Scientist: A tryptophan sits just ahead of the two active-site cysteines of this bacterial thioredoxin, and our nanobody is modelled against that patch.

The target is: MSVHETSDATFEQDTATGVALIDFWATWCGPCRMQSPVVEALDQEMGEQVGFHKLDVDANPNVAEQFQIMSIPTLMITKDGQVVDQLIGYHSKEQVAQLLKQYL

The starting nanobody is: QVQLVESGGGLVQAGDSLRLSCAASGRTDSVEAMGWFRQAPGKERERVASILVYDGSTDYADSVKGRFTISRDNAKRTLYLQMNTLKPEDTAVYYCAARDSSLRPYWGQGTQVTVSS

The predicted pose of the binder on its target:
């Protein structure tokens, strides 16, 4: 199952409950292209425990501004709608999985 | 900071070719992607072509595939857009853009391309 898109319009609903990870990315971003397969793999392994989403920052400027995202790629972790962590820059599958488990 | 200056725009006839150039200066060593965008009057700015620094891979909007070619020089300070078989629909202000890890890209001031029938 693919990582689902979220947007300025749907973000609050998409992250309202449970643990979510949001991949802030852009199409013409080299490190984002490296991060995307990691997030897809995590969705395959942990998608029943964590809601995996991606948000295109070029098309959806408001959420990134709201949460003071200053660089891409950035992975943001929420629990029940509240930000609990952010990972700035590229992170490996193992690094992200280990961190997510702390919030489950 | 990255500064971008476009050149090469102008008025041409349908079917003609133009080559746009973009000179990059400043802290260009952190740039990870560059691209050409365009905006026609009354329309949203759209990506025309992009190139990634790390592997040179390119991507094109469907409307320009086979007609436009993006490239960079070996020093990676000049970005080019070769535009062949121009159509009136290609009329727009063309912008050079560069992206490092920051949220927002760096933009040039734009160069007008006008294609008359």
């Amino acid at each position: 199952m693919s990582v689902h898109e979220t947007s300025d319009a749907t973000f609050e609903q998409d992250t309202a409950t449970g643990v979510a990870l949001i991949d802030f990315w852009a199409t013409w971003c080299g490190p984002c292209r490296m991060q995307s397969p990691v997030v897809e793999a995590l969705d395959q392994e942990m998608g029943e425990q964590v809601g995996f989403h991606k948000l295109d920052v070029d098309a959806n400027p408001n959420v990134a501004e709201q949460f003071q995202i200053m660089s891409i790629p950035t992975l943001m972790i929420t629990k029940d709608g509240q930000v609990v962590d952010q990972l700035i820059g590229y992170h490996s599958k193992e690094q992200v999985a280990q961190l997510l488990k702390q919030y489950l | 900071q990255v500064q971008l200056v476009e050149s090469g725009g102008g008025l041409v006839q349908a079917g003609d070719s133009l080559r746009l150039s973009c000179a990059a200066s400043g802290r260009t060593d952190s740039v990870e992607a560059m691209g050409w965008f365009r905006q026609a009057p009354g329309k949203e700015r759209e990506r025309v072509a992009s190139i990634l620094v790390y592997d040179g891979s390119t991507d094109y909007a469907d409307s320009v595939k086979g007609r436009f070619t993006i490239s960079r020089d070996n020093a990676k300070r000049t970005l080019y857009l070769q535009m062949n078989t121009l159509k009136p629909e290609d009329t727009a202000v063309y912008y050079c853009a560069a992206r490092d890890s920051s949220l927002r890209p760096y933009w040039g001031q734009g160069t007008q391309v006008t294609v008359s029938s």

How are changes to it assessed?

Colleague: Each variant is compared with the running best. Its structure, and whether it gains, loses or keeps binding, are computed rather than measured. Numbering runs sequentially along each chain, with no antibody scheme.

Scientist: What happens with E32->R in CDR1 and R104->F in CDR3?

Colleague: Together they are predicted to weaken binding greatly. Binder E32 and R104 originally rest against target P31 and P61 respectively, but the variant has no reliable placement. With one charge reversed and another removed, neither change can be singled out.

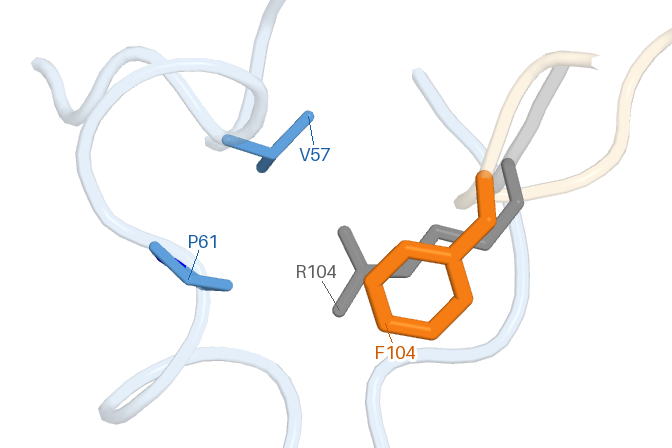
R104->F is shown near target V57 and P61, with the old side chain gray, the new one orange and target residues blue. In every panel, a dashed line is a polar contact in that particular model; the description keeps to bonds found in a majority of the models.

Scientist: And R99->Y, in CDR3?

Colleague: The predicted effect is strongly negative. The arginine lies against target W28 and I72 and forms a salt bridge with target D58. Tyrosine cannot supply that positive charge, which may be why no convincing complex emerges.

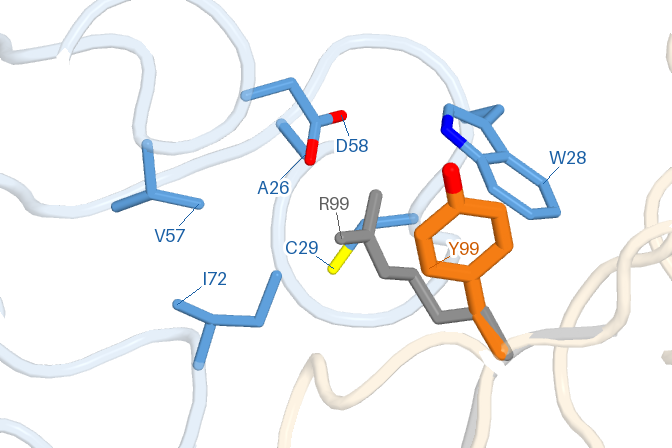
R99->Y is overlaid on the earlier pose, near target W28, D58 and I72.

Scientist: How about D59->Y in CDR2 with R99->N?

Colleague: That variant is expected to be a much weaker binder, and its position on the target is uncertain. Binder D59 only grazes target R33, so R99 and its salt bridge seem the greater loss, though this pairing cannot establish that.

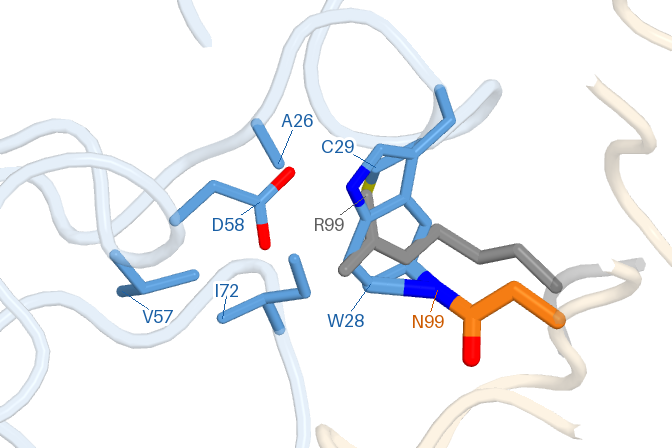
R99->N is shown with target W28, D58 and I72.

Scientist: What does S50->E do in CDR2?

Colleague: It is predicted to be very harmful. The serine just brushes target W28, while the glutamate variant finds no dependable fit. A longer, charged side chain is probably hard to accommodate beside that aromatic ring.

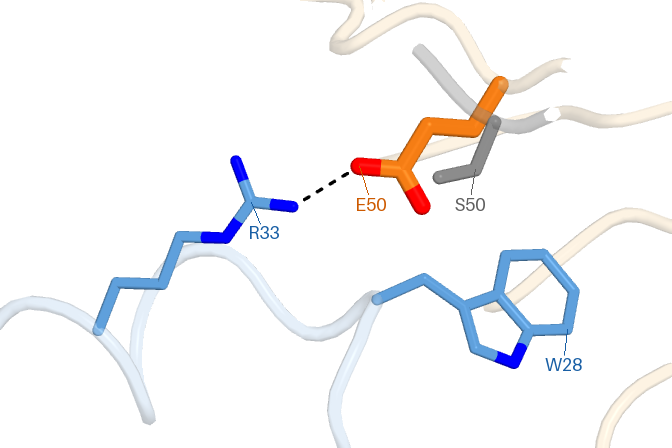
S50->E is shown with target W28 and R33.

Scientist: And E32->D?

Colleague: This is predicted to strengthen binding, and it becomes the running best. Both residues rest against target P31, so the contacts don't explain the gain. Aspartate keeps the charge on a shorter chain, which might position it better.

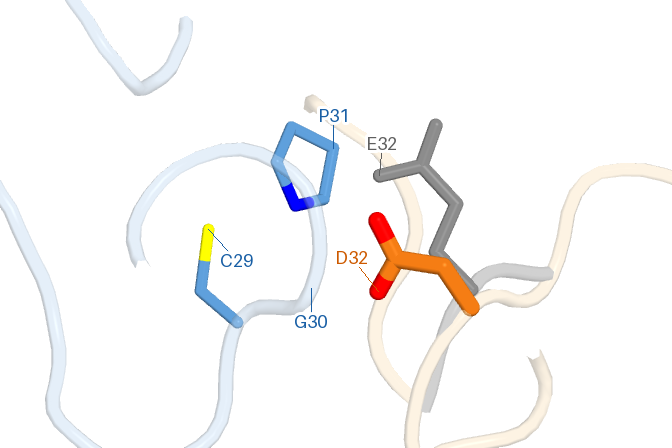
E32->D is shown with target C29, G30 and P31.

Scientist: With D32 in place, what about R99->W?

Colleague: The predicted effect is heavily negative, and no trustworthy arrangement is found. Tryptophan offers a broad surface that could in principle meet target W28, but it cannot replace the charge pairing with target D58.

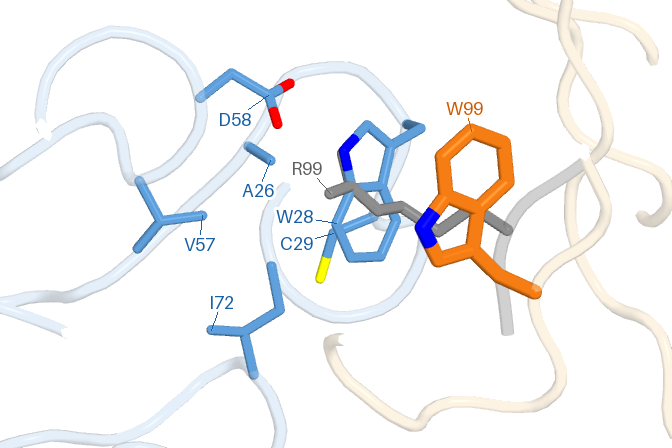
R99->W is shown with target W28, D58 and I72.

Scientist: What about D32->M together with L52->H in CDR2?

Colleague: The pair is predicted to weaken binding sharply. Binder D32 touches target P31, and binder L52 lies across target W28, G30 and R33. The variant cannot be placed with confidence, and either the lost charge or the more polar ring could be responsible.

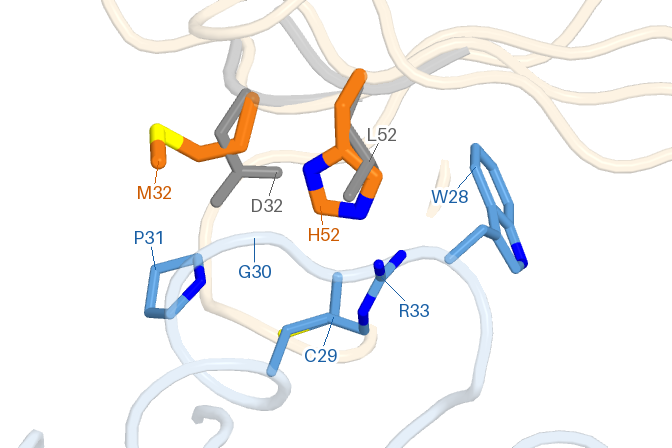
L52->H and D32->M are overlaid on the earlier pose, near target W28, G30, P31 and R33.

Scientist: And S50->T?

Colleague: That is predicted to be helpful, so T50 joins D32 in the running best. Where serine hardly reaches target W28, threonine packs against it. The extra methyl group plausibly fills a small gap without glutamate's length or charge.

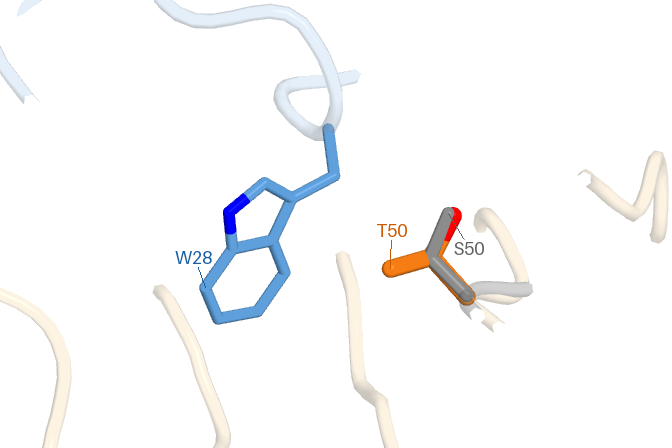
S50->T is shown with target W28.

Scientist: How does D32->S fare?

Colleague: It is expected to be a weaker binder. Aspartate's contact with target P31 disappears, and serine makes no consistent contact in its place. It may be too short, and it also lacks the charge.

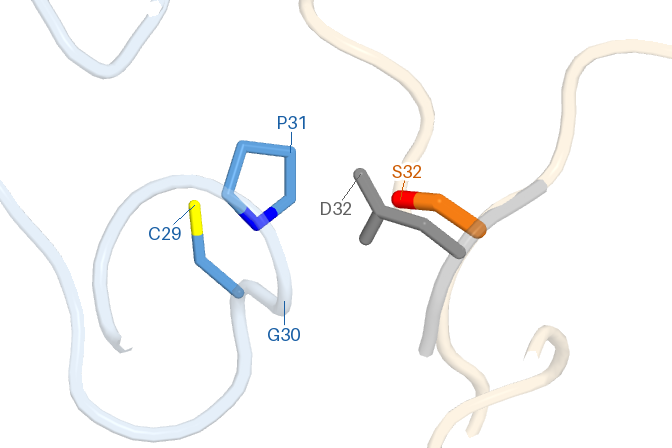
D32->S is shown with target C29, G30 and P31.

Scientist: And D32->F?

Colleague: The predicted effect is negative. Phenylalanine keeps the contact with target P31 and extends to C29 and G30, so touching more of the target is not enough. A short acidic group seems to suit this spot better than a hydrophobic ring.

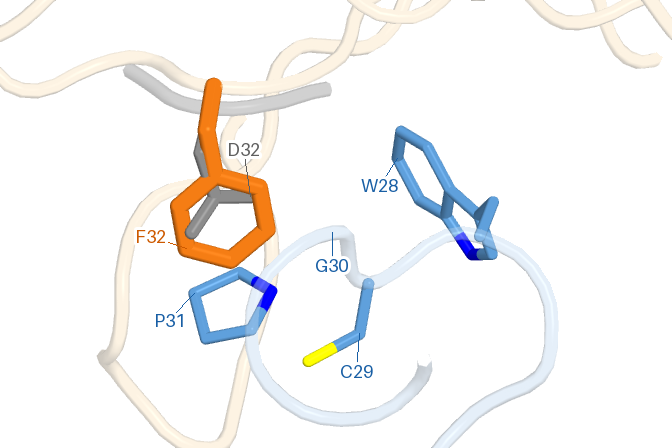
D32->F is shown with target W28, C29, G30 and P31.

Scientist: What about R99->F?

Colleague: It is predicted to be very harmful, leaving no credible model of the complex. Like the other aromatic replacements, phenylalanine has no charge to offer target D58, and its rigid ring may fit poorly where arginine meets target W28 and I72.

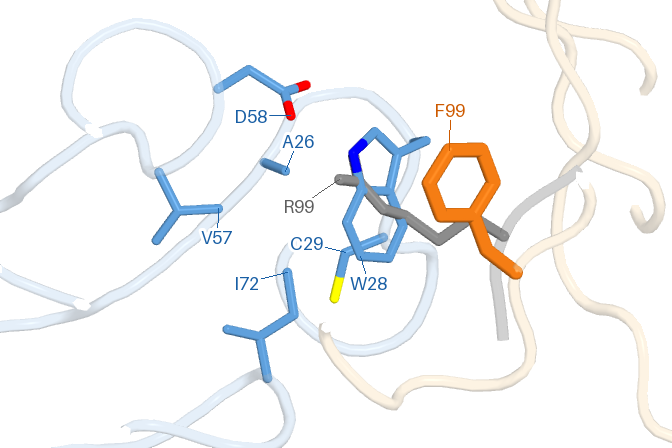
R99->F is shown with target W28, D58 and I72.

Scientist: And A98->V with P105->N, both in CDR3?

Colleague: That variant is expected to be a far weaker binder, with no settled placement. Binder A98 only skims target W28, whereas P105 presses against it. Losing proline could cost both packing and loop rigidity, but the two changes cannot be separated here.

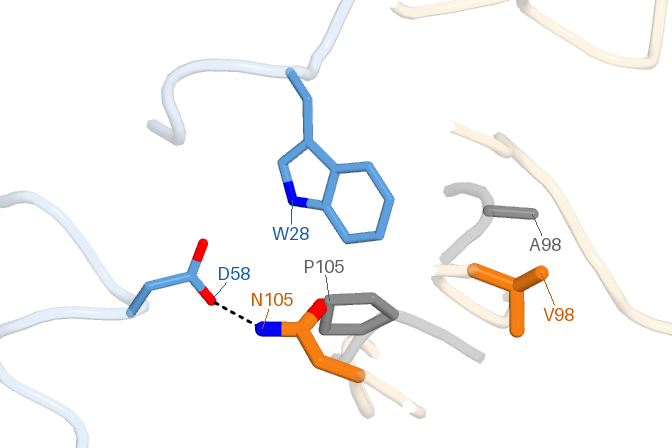
P105->N and A98->V are shown with target W28 and D58.

Scientist: What does L52->N do?

Colleague: It is predicted to weaken binding severely. In the running best, leucine covers target W28, C29, G30 and R33, while asparagine keeps only a glancing touch on G30. Their sizes are similar, so this surface appears to prefer a nonpolar partner.

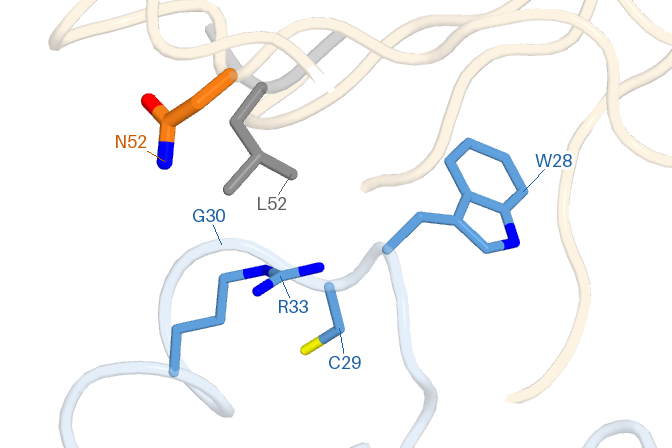
L52->N is shown with target W28, C29, G30 and R33.

Scientist: How about D55->Y, also in CDR2?

Colleague: The predicted effect is strongly negative. The aspartate forms a salt bridge with target R33 in the running best, and the tyrosine variant has no reliable fit. The lost charge, the added bulk or both could account for that.

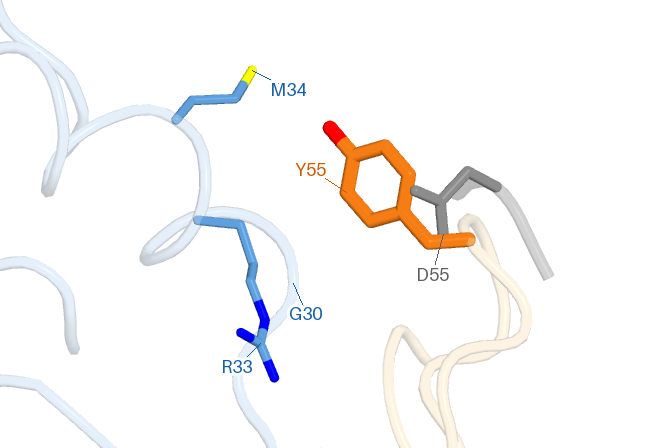
D55->Y is shown with target G30, R33 and M34.

Scientist: And R99->N by itself?

Colleague: Even alone it is predicted to be very harmful, again without a dependable complex. Asparagine is neutral and probably too short to span target W28, I72 and D58. This change could therefore explain the earlier result with D59->Y, whose own effect remains unknown.

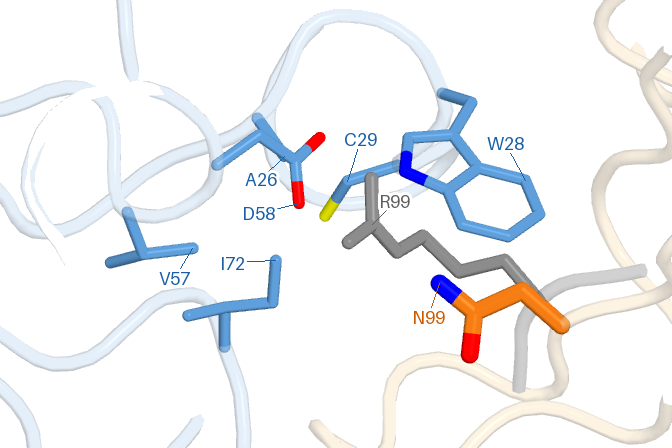
R99->N is shown with target W28, D58 and I72.

Scientist: What about P105->R?

Colleague: It is expected to be a much weaker binder. Proline sits against target W28, and with arginine the placement becomes uncertain. A long, flexible, charged residue likely reproduces neither the compact contact nor proline's restraint on the backbone.

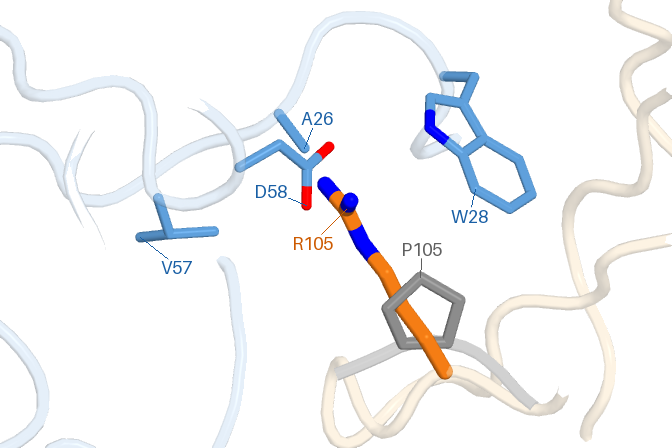
P105->R is overlaid on the earlier pose, near target W28, V57 and D58.

Scientist: And L52->I with S101->G in CDR3?

Colleague: Together they are predicted to strengthen binding, and both enter the running best. Isoleucine covers target W28, C29, G30 and R33 just as leucine does, and glycine preserves serine's backbone hydrogen bond with target I72. Those unchanged contacts don't explain the gain, and neither change can take the credit alone.

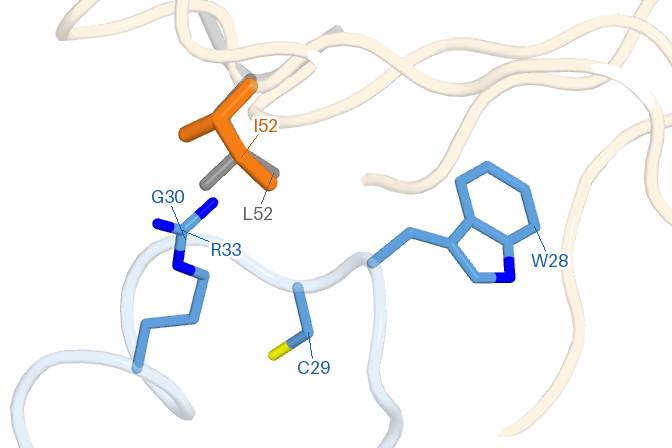
L52->I is shown with target W28, C29, G30 and R33.

Scientist: What does A98->V do by itself?

Colleague: It is predicted to be harmless but no real help, so the running best keeps alanine. Either residue only grazes target W28, although binder Y54 gains a contact with target M34 in this variant. The result points to P105->N as the likely problem in the earlier pair, with the caveat that the background now differs.

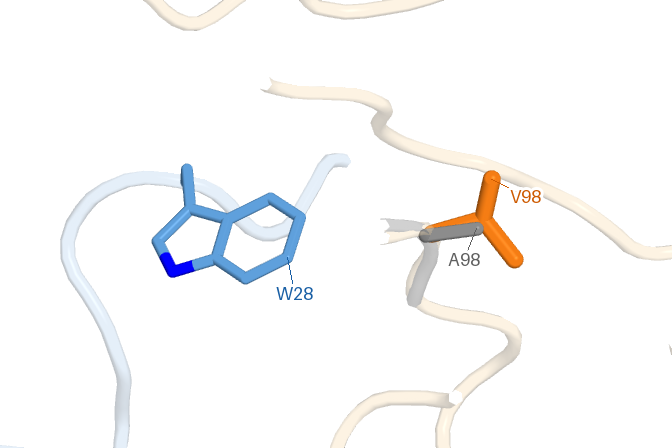
A98->V is shown with target W28.

Scientist: Which design comes out best overall?

Colleague: The one carrying E32->D, S50->T, L52->I and S101->G. It is expected to be a much stronger binder than the start, and its interface is modelled with confidence.

Its sequence is: QVQLVESGGGLVQAGDSLRLSCAASGRTDSVDAMGWFRQAPGKERERVATIIVYDGSTDYADSVKGRFTISRDNAKRTLYLQMNTLKPEDTAVYYCAARDGSLRPYWGQGTQVTVSS

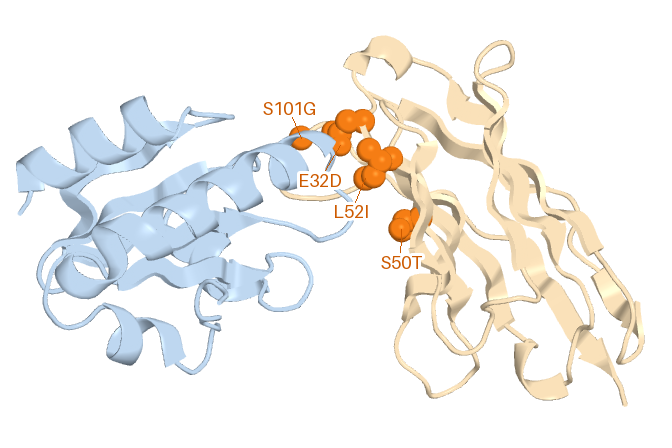
The final complex is shown with the target pale blue, the binder pale orange and the side chains that differ from the start as orange spheres.

Scientist: So what does this target want from a binder?

Colleague: The predictions favor a close, largely nonpolar enclosure for target W28, made by binder A33, F37, T50, I52, A97, R99 and P105. They favor arginine at 99, which combines packing with a salt bridge to target D58, along with threonine at 50, a branched hydrophobic residue at 52 and proline at 105.

At binder position 32 they favor aspartate, which in the final model rests on target P31 and hydrogen-bonds to the backbone of G30. Aspartate also looks worth keeping at 55, although its salt bridge is not evident in that model, where binder S57 hydrogen-bonds to target R33.

In CDR3, G101 and L103 pair backbone to backbone with target I72 and M70. L103 also nestles against target V57, A64 and I69, and R104 forms a salt bridge with target E65, though none of these positions is varied alone.

The predictions argue against aromatics or asparagine at 99, glutamate at 50, asparagine at 52, tyrosine at 55, arginine at 105, and serine or phenylalanine at 32. They favor small adjustments of shape that preserve the existing chemistry.